Substitutions in a helical minibinder against the protease Prp

The target is the ribosomal processing cysteine protease Prp from Bacillota.

Target sequence: MISIDFFAVQGALTGFSAHGHADTAPYGEDIVCAAVSSACLLTANTITEVLHLPAAAEMKDGFLQLRLSGDTAPAQVLLQGLKLHLSALSEQYPQSIQVLISEV

Starting binder sequence: SSAFFDEFRNIIDEMKGSDDPIMQSLGQEAELLREILKMVVDALDDDDGDGADDFERALRALLKSFLAYQKPVDQISPELGQRMLDAANDFVNN

Predicted starting complex, target first:
């Protein structure tokens, strides 16, 4: 299972955390987790390397986290788009993908 | 560079036409990647971009994203996965 937690402040998305491991599940969960991780990575790279927004990005095996530290408005289309995409994917694979929102 | 974006569009169309729901989803996300890559490449060709090193770094990061997409594509369809690798190699060498 891969879990994605979106961080929000006053309704605006400020980042996300993706955590979970590709495992040897017989249902192709490794491929599902890879698809989710790729989407999260694209969003993080676009925010940090294309938009140059101030953010803390942490990446290690089975974990990717992005936290914006400045103005979040320029990233809302990307973060909301990621959330919409992963929520739709989680409806197709509810035992493999979990999407949560943590209001701070 | 036009040849890369044309081939990448053809790959995306095949992904979105797949019977596999994960491949369809990868195709939708790869379309976003293609548009962002095109934006960065166009900015590198334009003299209004004062941060050529910044756009080069952006290009490298987006190519890493491309290769991250290539891995699950290759697991579902080795033929499409190889076409993505071939396209990336041609792009880097041109």

All structures and effects on binding described here come from computer prediction, not laboratory measurement.

The first mutant is p.Ser25Ala/p.Ser65Val. Binder Ser25, in helix 2, hydrogen-bonds to target His85, while Ser65, in helix 3, rests against target Leu42 and hydrogen-bonds to Asn45. Compared with the starting design, the mutant is predicted to bind more weakly. It has no reliable placement on the target. Both substitutions remove a hydrogen-bonding hydroxyl, and β-branched valine is awkward in a helix, so either could be responsible. The starting design remains the running best.

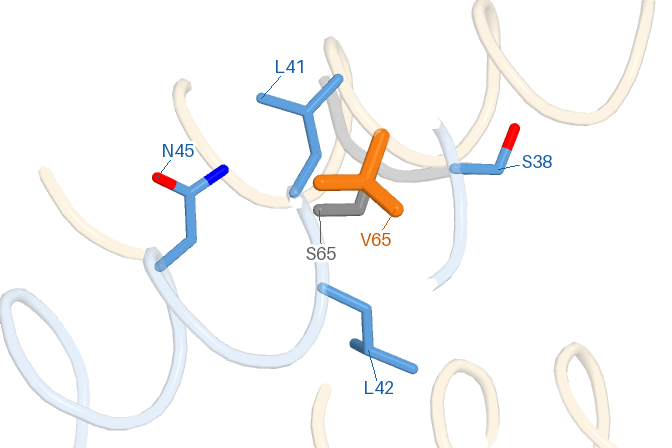
The p.Ser65Val site beside target Ser38, Leu41, Leu42 and Asn45, with the old side chain gray, the new one orange and target residues blue. Throughout, dashed lines are the polar contacts of just the one model drawn; a bond that most other predictions lack is treated as absent in the text.

In p.Glu29Lys/p.Ala61Ser, binder Glu29 of helix 2 starts out against target Ala39 and His85. Ala61 of helix 3 lies against target Asn45 and Glu49, its backbone hydrogen-bonded to Asn45. The mutant's predicted grip is looser than before, and its position is uncertain. A positive charge may be unwelcome beside His85, or serine may fit poorly where alanine sits close to the target. Neither substitution is kept.

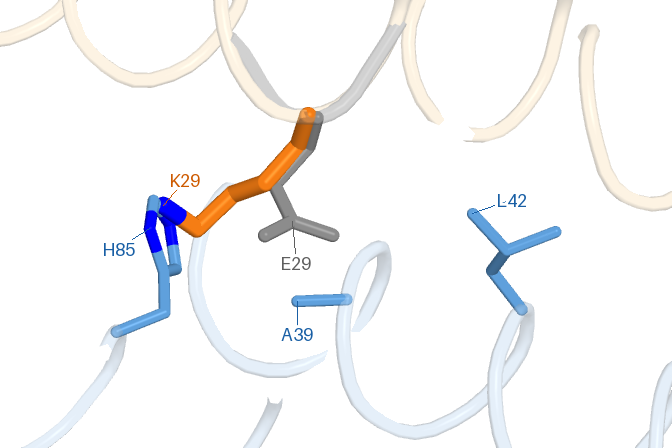
The p.Glu29Lys site, overlaid on the earlier pose, with target Ala39, Leu42 and His85.

The mutant p.Leu26Asn/p.Leu32Val replaces helix 2 leucines that touch target Ala35 and Leu42, respectively. By prediction, the pair likely disfavors complex formation, and it is dropped. No dependable arrangement of the chains emerges. Asparagine puts a polar amide against an alanine methyl group and valine shortens the reach toward Leu42, so each plausibly weakens hydrophobic packing.

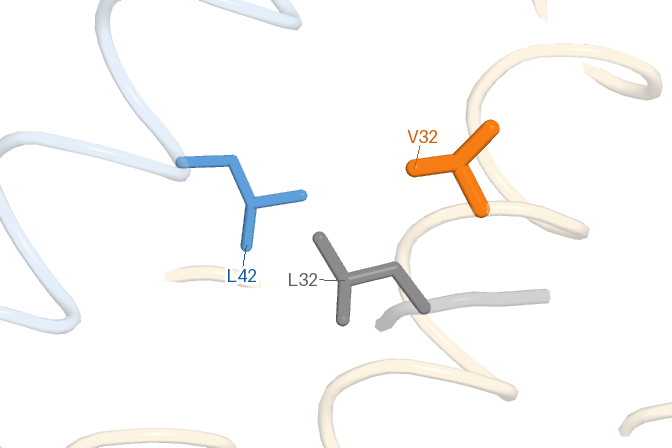
The p.Leu32Val site with target Leu42.

The substitution p.Leu33Ile alters another helix 2 residue that leans on target Leu42. Taken on its own, it appears to disfavor binding in the model, so Leu33 stays. The mutant cannot be placed with confidence. Isoleucine matches leucine in size and hydrophobicity but branches nearer the backbone, which suggests that shape matters at this position.

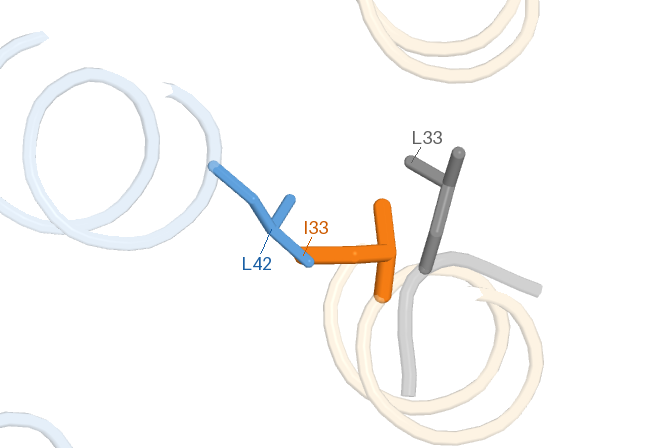
The p.Leu33Ile site, overlaid on the earlier pose, with target Leu42.

Both sites of p.Glu56Ala/p.Pro72Ala lie in helix 3. Binder Glu56 has no consistent partner on the target, whereas Pro72 sits against target Ala34. Following these substitutions, the complex shows impaired predicted binding, and the running best stands. The docking is again uncertain. Proline may supply a snug contact or a useful bend in the helix, though an indirect effect of losing Glu56 is also possible.

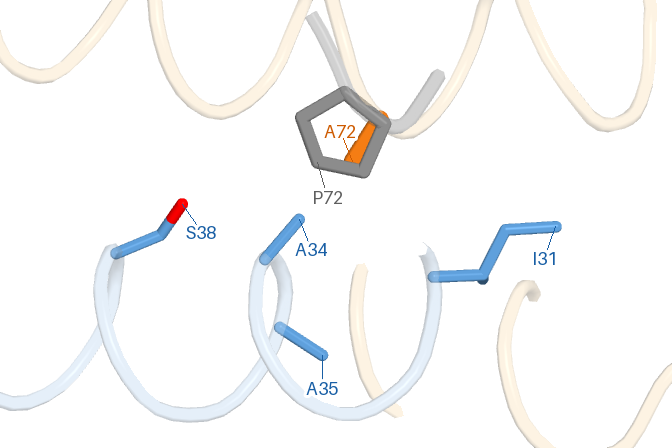
The p.Pro72Ala site with target Ile31, Ala34, Ala35 and Ser38.

Next, p.Leu26Phe/p.Ser65Ala changes the binder leucine touching target Ala35 and the serine that meets target Leu42 and Asn45. The pair pushes predicted binding downward and is discarded. No well-defined complex is obtained. Phenylalanine may be too bulky against Ala35, and alanine, like valine earlier, cannot make the side-chain hydrogen bond to Asn45.

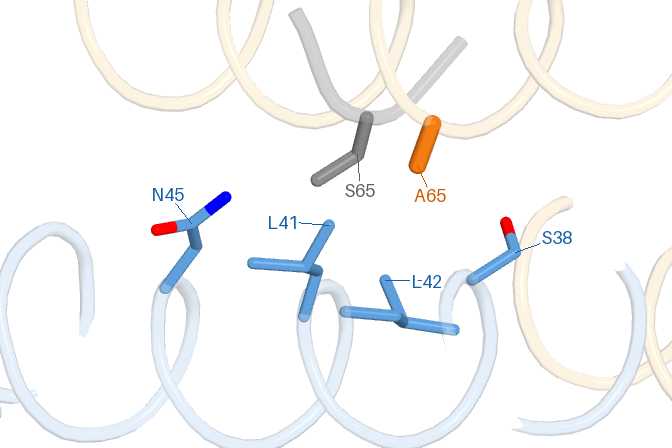
The p.Ser65Ala site with target Ser38, Leu41, Leu42 and Asn45.

The mutant p.Ser65Ala/p.Ile76Trp pairs the same serine replacement with one at binder Ile76, which touches target Ile31 from helix 3. Set against the running best, it is expected to bind more weakly, and it is not retained. Its orientation is unresolved. Loss of the Ser65 hydroxyl is a recurring suspect, but it always comes with another change, and here the large indole could crowd Ile31.

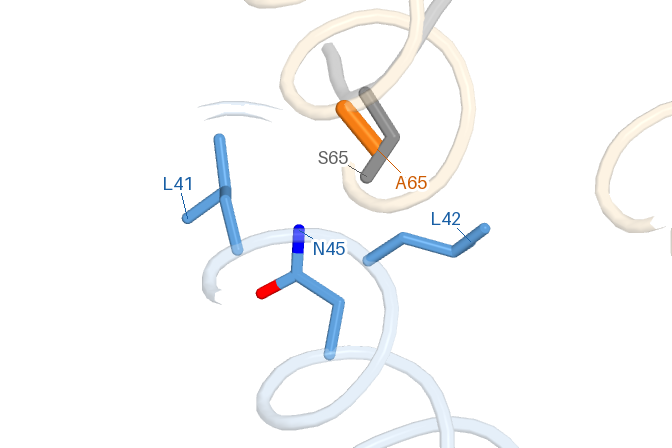
The p.Ser65Ala site, overlaid on the earlier pose, with target Leu41, Leu42 and Asn45.

In p.Ile22Lys/p.Tyr69Thr, binder Ile22 of helix 2 initially contacts target Val32 and Tyr93, and Tyr69 of helix 3 contacts target Ser38 and Leu42. The computed grip is looser than before, so the starting design is kept. The model settles on no trustworthy binding mode. Lysine brings a charge to a hydrophobic patch, and threonine is short and a poor helix former; either could account for the loss.

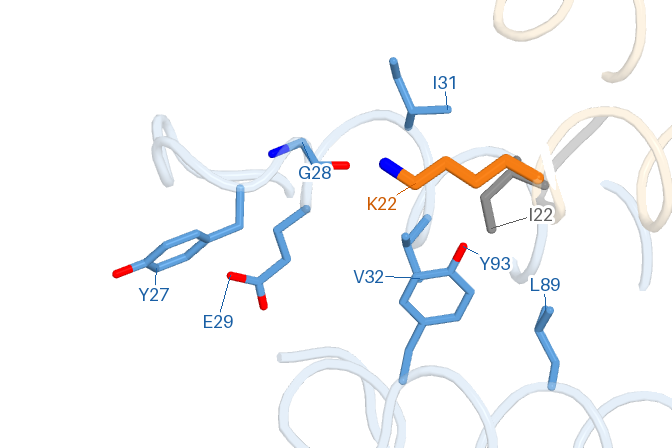
The p.Ile22Lys site, overlaid on the earlier pose, with target residues including Ile31, Val32, Leu89 and Tyr93.

The mutant p.Ile22Leu/p.Gly51Asp revisits the binder isoleucine beside target Val32 and Tyr93 and changes a loop glycine with no stable target contact. The pair likely favors complex formation, according to the prediction, and the mutant becomes the running best. Leu22 keeps the old contacts and also reaches target Ile31, while Asp51 stays out of the interface. Fuller coverage of the hydrophobic patch is a reasonable explanation, although Asp51 could help through the binder's own structure.

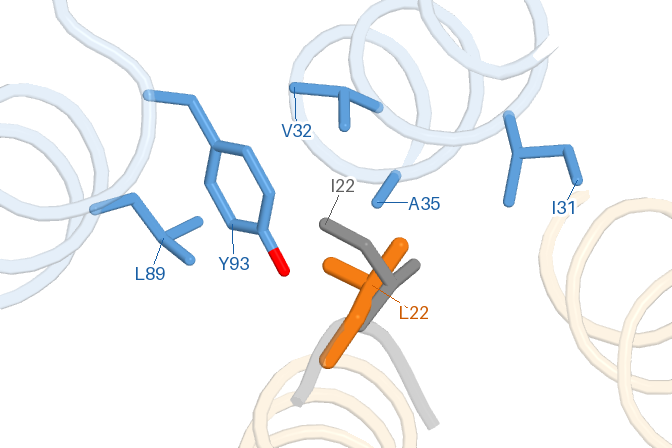
The p.Ile22Leu site with target Ile31, Val32, Ala35, Leu89 and Tyr93.

On this background comes p.Glu29Gln/p.Lys64Gln. Binder Glu29 now both touches and hydrogen-bonds to target His85, and Lys64 of helix 3 has no lasting target contact. Taken together, the substitutions appear to favor binding in the model, and both join the running best. Gln29 lies against target Ala39 and His85 without that hydrogen bond, and Gln64 just grazes Asn45. Neutral amides may be easier to bury here than charges, but their separate contributions are unknown.

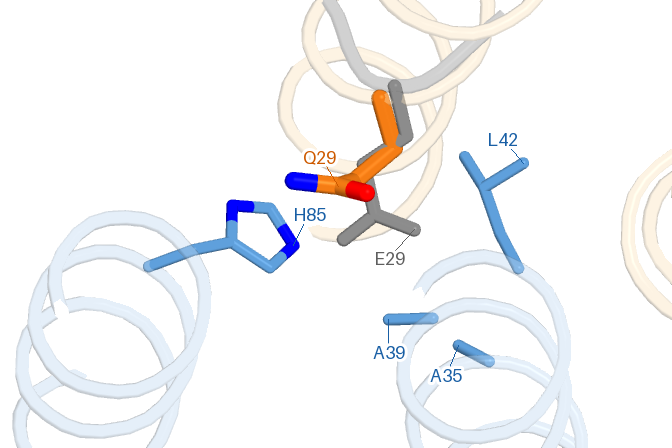
The p.Glu29Gln site with target Ala35, Ala39, Leu42 and His85.

The substitution p.Leu32Met changes a binder leucine that rests on target Leu42. Following it, the modelled complex shows impaired binding, and leucine is retained. Met32 only brushes Leu42, although binder Asp54 gains contact with target His52. The flexible, unbranched methionine probably presents less surface to Leu42 than the forked tip of leucine does.

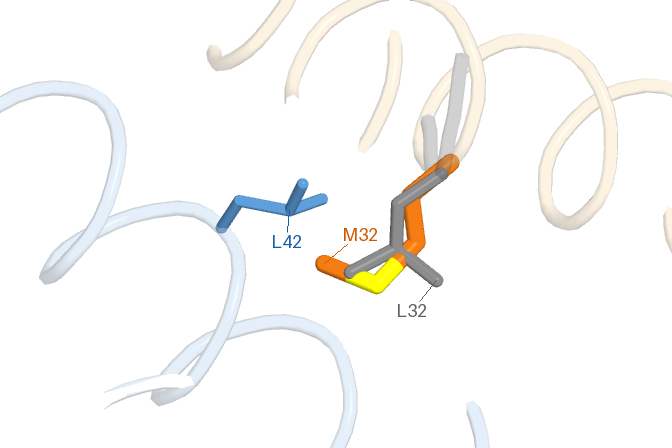
The p.Leu32Met site with target Leu42.

The mutant p.Leu62Ser/p.Gln75Asn shortens helix 3 side chains that touch target Val50 and Ile31, respectively. This pushes predicted binding sharply downward, and the running best is unchanged. No credible docked structure remains. Serine gives up the hydrophobic contact with Val50, and asparagine may fall short of Ile31. Both also favor helices less than the residues they replace.

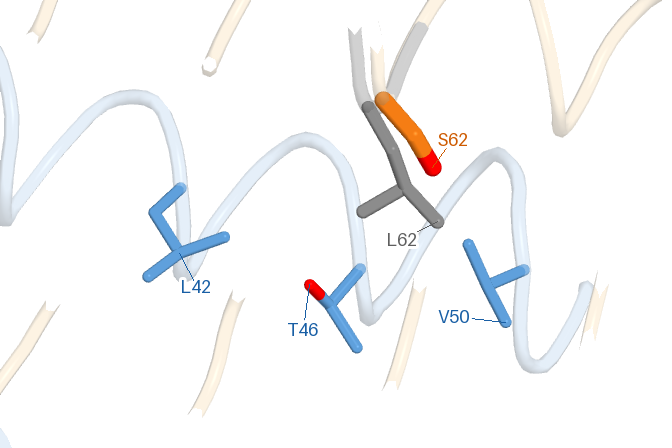
The p.Leu62Ser site with target Leu42, Thr46 and Val50.

In p.Leu33Glu/p.Gln75Ile, the original binder leucine contacts target Leu42 and the glutamine contacts target Ile31. Relative to the running best, the mutant is predicted to bind far more weakly, and it is set aside. Its placement is unreliable. Burying a carboxylate against Leu42 is probably costly, in keeping with the sensitivity of position 33 to isoleucine, but Ile75 may share the blame.

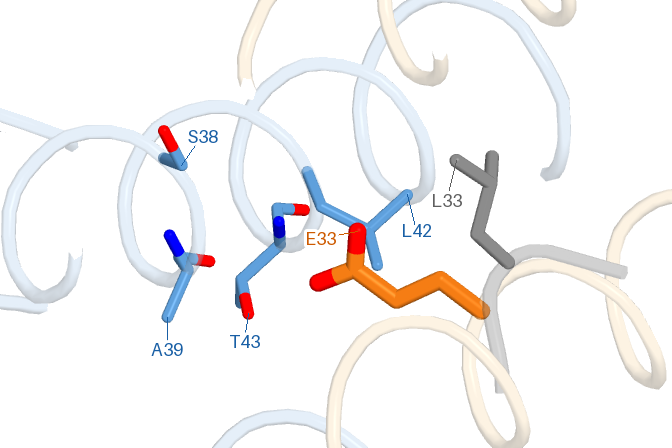
The p.Leu33Glu site, overlaid on the earlier pose, with target Ser38, Ala39, Leu42 and Thr43.

The mutant p.Leu62Met/p.Ile76Val exchanges the binder residues lying against target Val50 and Ile31 for other hydrophobic ones. Its predicted grip is much looser than before, and neither change is carried forward. Met62 spreads across target Leu42, Asn45 and Val50, while Val76 hardly reaches Ile31. Binder Leu22 also loses target Val32, and the backbone of binder Ala61 loses its hydrogen bond to Asn45. The longer methionine, the shorter valine or both may shift the helices, so wider contact at one site need not mean a better fit.

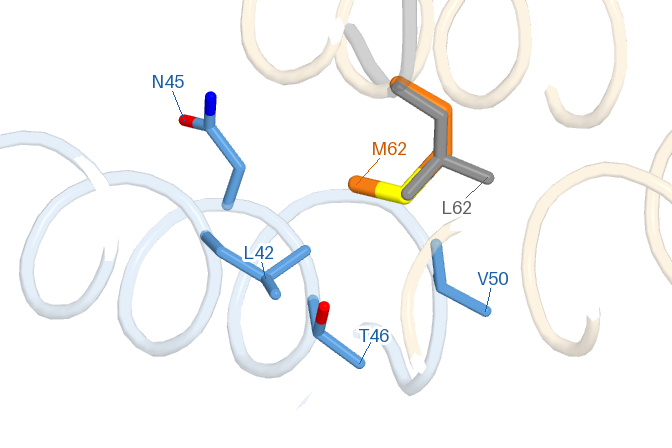
The p.Leu62Met site with target Leu42, Asn45, Thr46 and Val50.

The substitution p.Tyr69Leu replaces the binder ring that lies against target Ser38 and Leu42. It is predicted to favor complex formation strongly and enters the running best. Leu69 gives up that packing, and its backbone hydrogen-bonds to Ser38, a role that binder Ala68 loses. On helix 2, Gln28 now touches and hydrogen-bonds to target His85, while Gln29 leaves His85 and hydrogen-bonds to the backbone of target Ala35. Removing the bulky ring probably lets both helices seat better. The earlier threonine was also smaller, but it is less suited to a helix and came paired with Lys22.

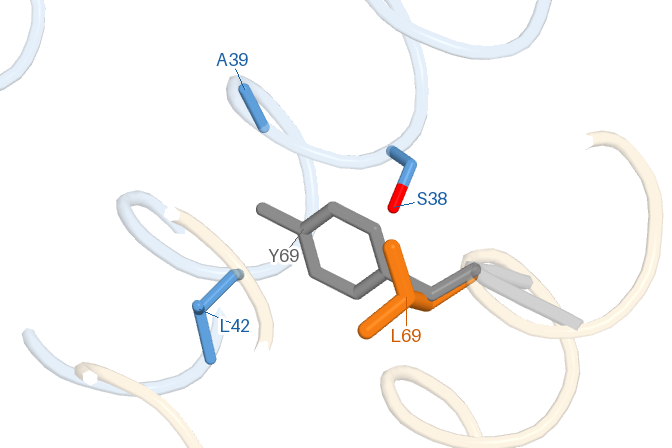
The p.Tyr69Leu site with target Ser38, Ala39 and Leu42.

The substitution p.Asp54Glu lengthens a helix 3 side chain that touches target His52. Taken on its own, it appears roughly binding-neutral in the prediction, and Asp54 is kept. Glu54 still meets His52, though binder Ala58 loses contact with target Val50. This site, facing a target loop, seems to accommodate either acid.

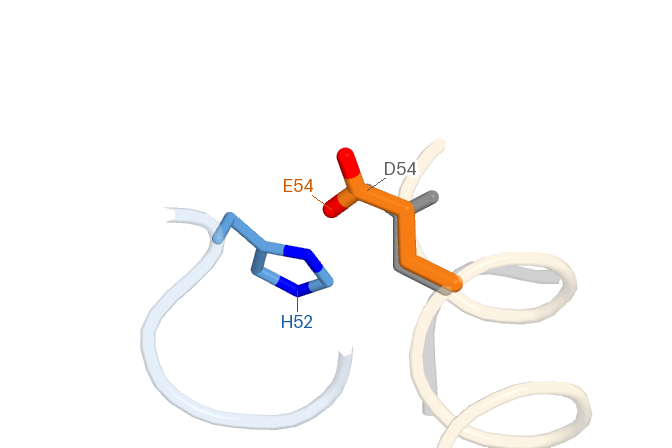
The p.Asp54Glu site with target His52.

The overall best is p.Ile22Leu/p.Glu29Gln/p.Gly51Asp/p.Lys64Gln/p.Tyr69Leu. It has a confidently modelled interface and is predicted to bind far better than the starting design.

Final binder sequence: SSAFFDEFRNIIDEMKGSDDPLMQSLGQQAELLREILKMVVDALDDDDGDDADDFERALRALLQSFLALQKPVDQISPELGQRMLDAANDFVNN

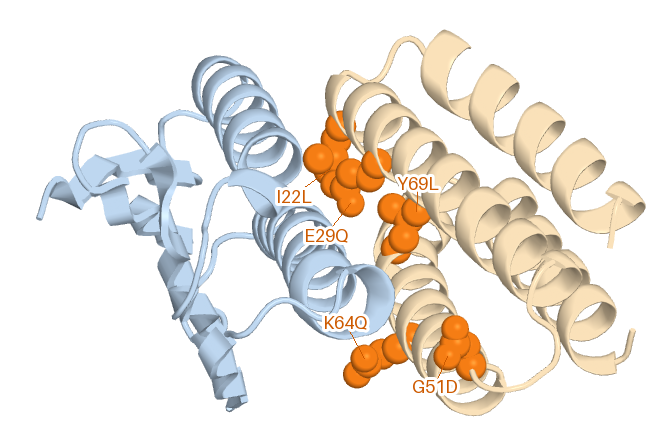
The whole final complex, with the target pale blue, the binder pale orange and side chains that differ from the start as orange spheres.

The predictions favor a binder whose helices 2 and 3 cover the target's hydrophobic surface with closely fitted aliphatic side chains. Binder Leu22 covers target Ile31, Val32, Ala35, Leu89 and Tyr93, and Leu26 adds to the contact with Ala35. Leu32 and Leu33 meet target Leu42, where even conservative replacements lower predicted binding. Binder Ile36, Val40, Ala58 and Leu62 gather around target Val50, while Pro72 meets target Ala34, and Gln75 and Ile76 meet Ile31.

At the polar sites, the favored design uses neutral hydrogen-bonding groups. Binder Ser25 and Gln28 bond to target His85, and Gln29 bonds to target Ser38 and the backbone of Ala35 and Ala39. Gln64, Ser65 and the Ala61 backbone bond to target Asn45. The clearest single preference is for leucine over tyrosine at binder position 69, while position 54 accepts either acid. On the less certain evidence of paired substitutions, the predictions favor avoiding charges at binder positions 22, 29 and 33, large rings at 26 and 76, shorter side chains at 62, 75 and 76, and loss of the serine hydroxyls at 25 and 65.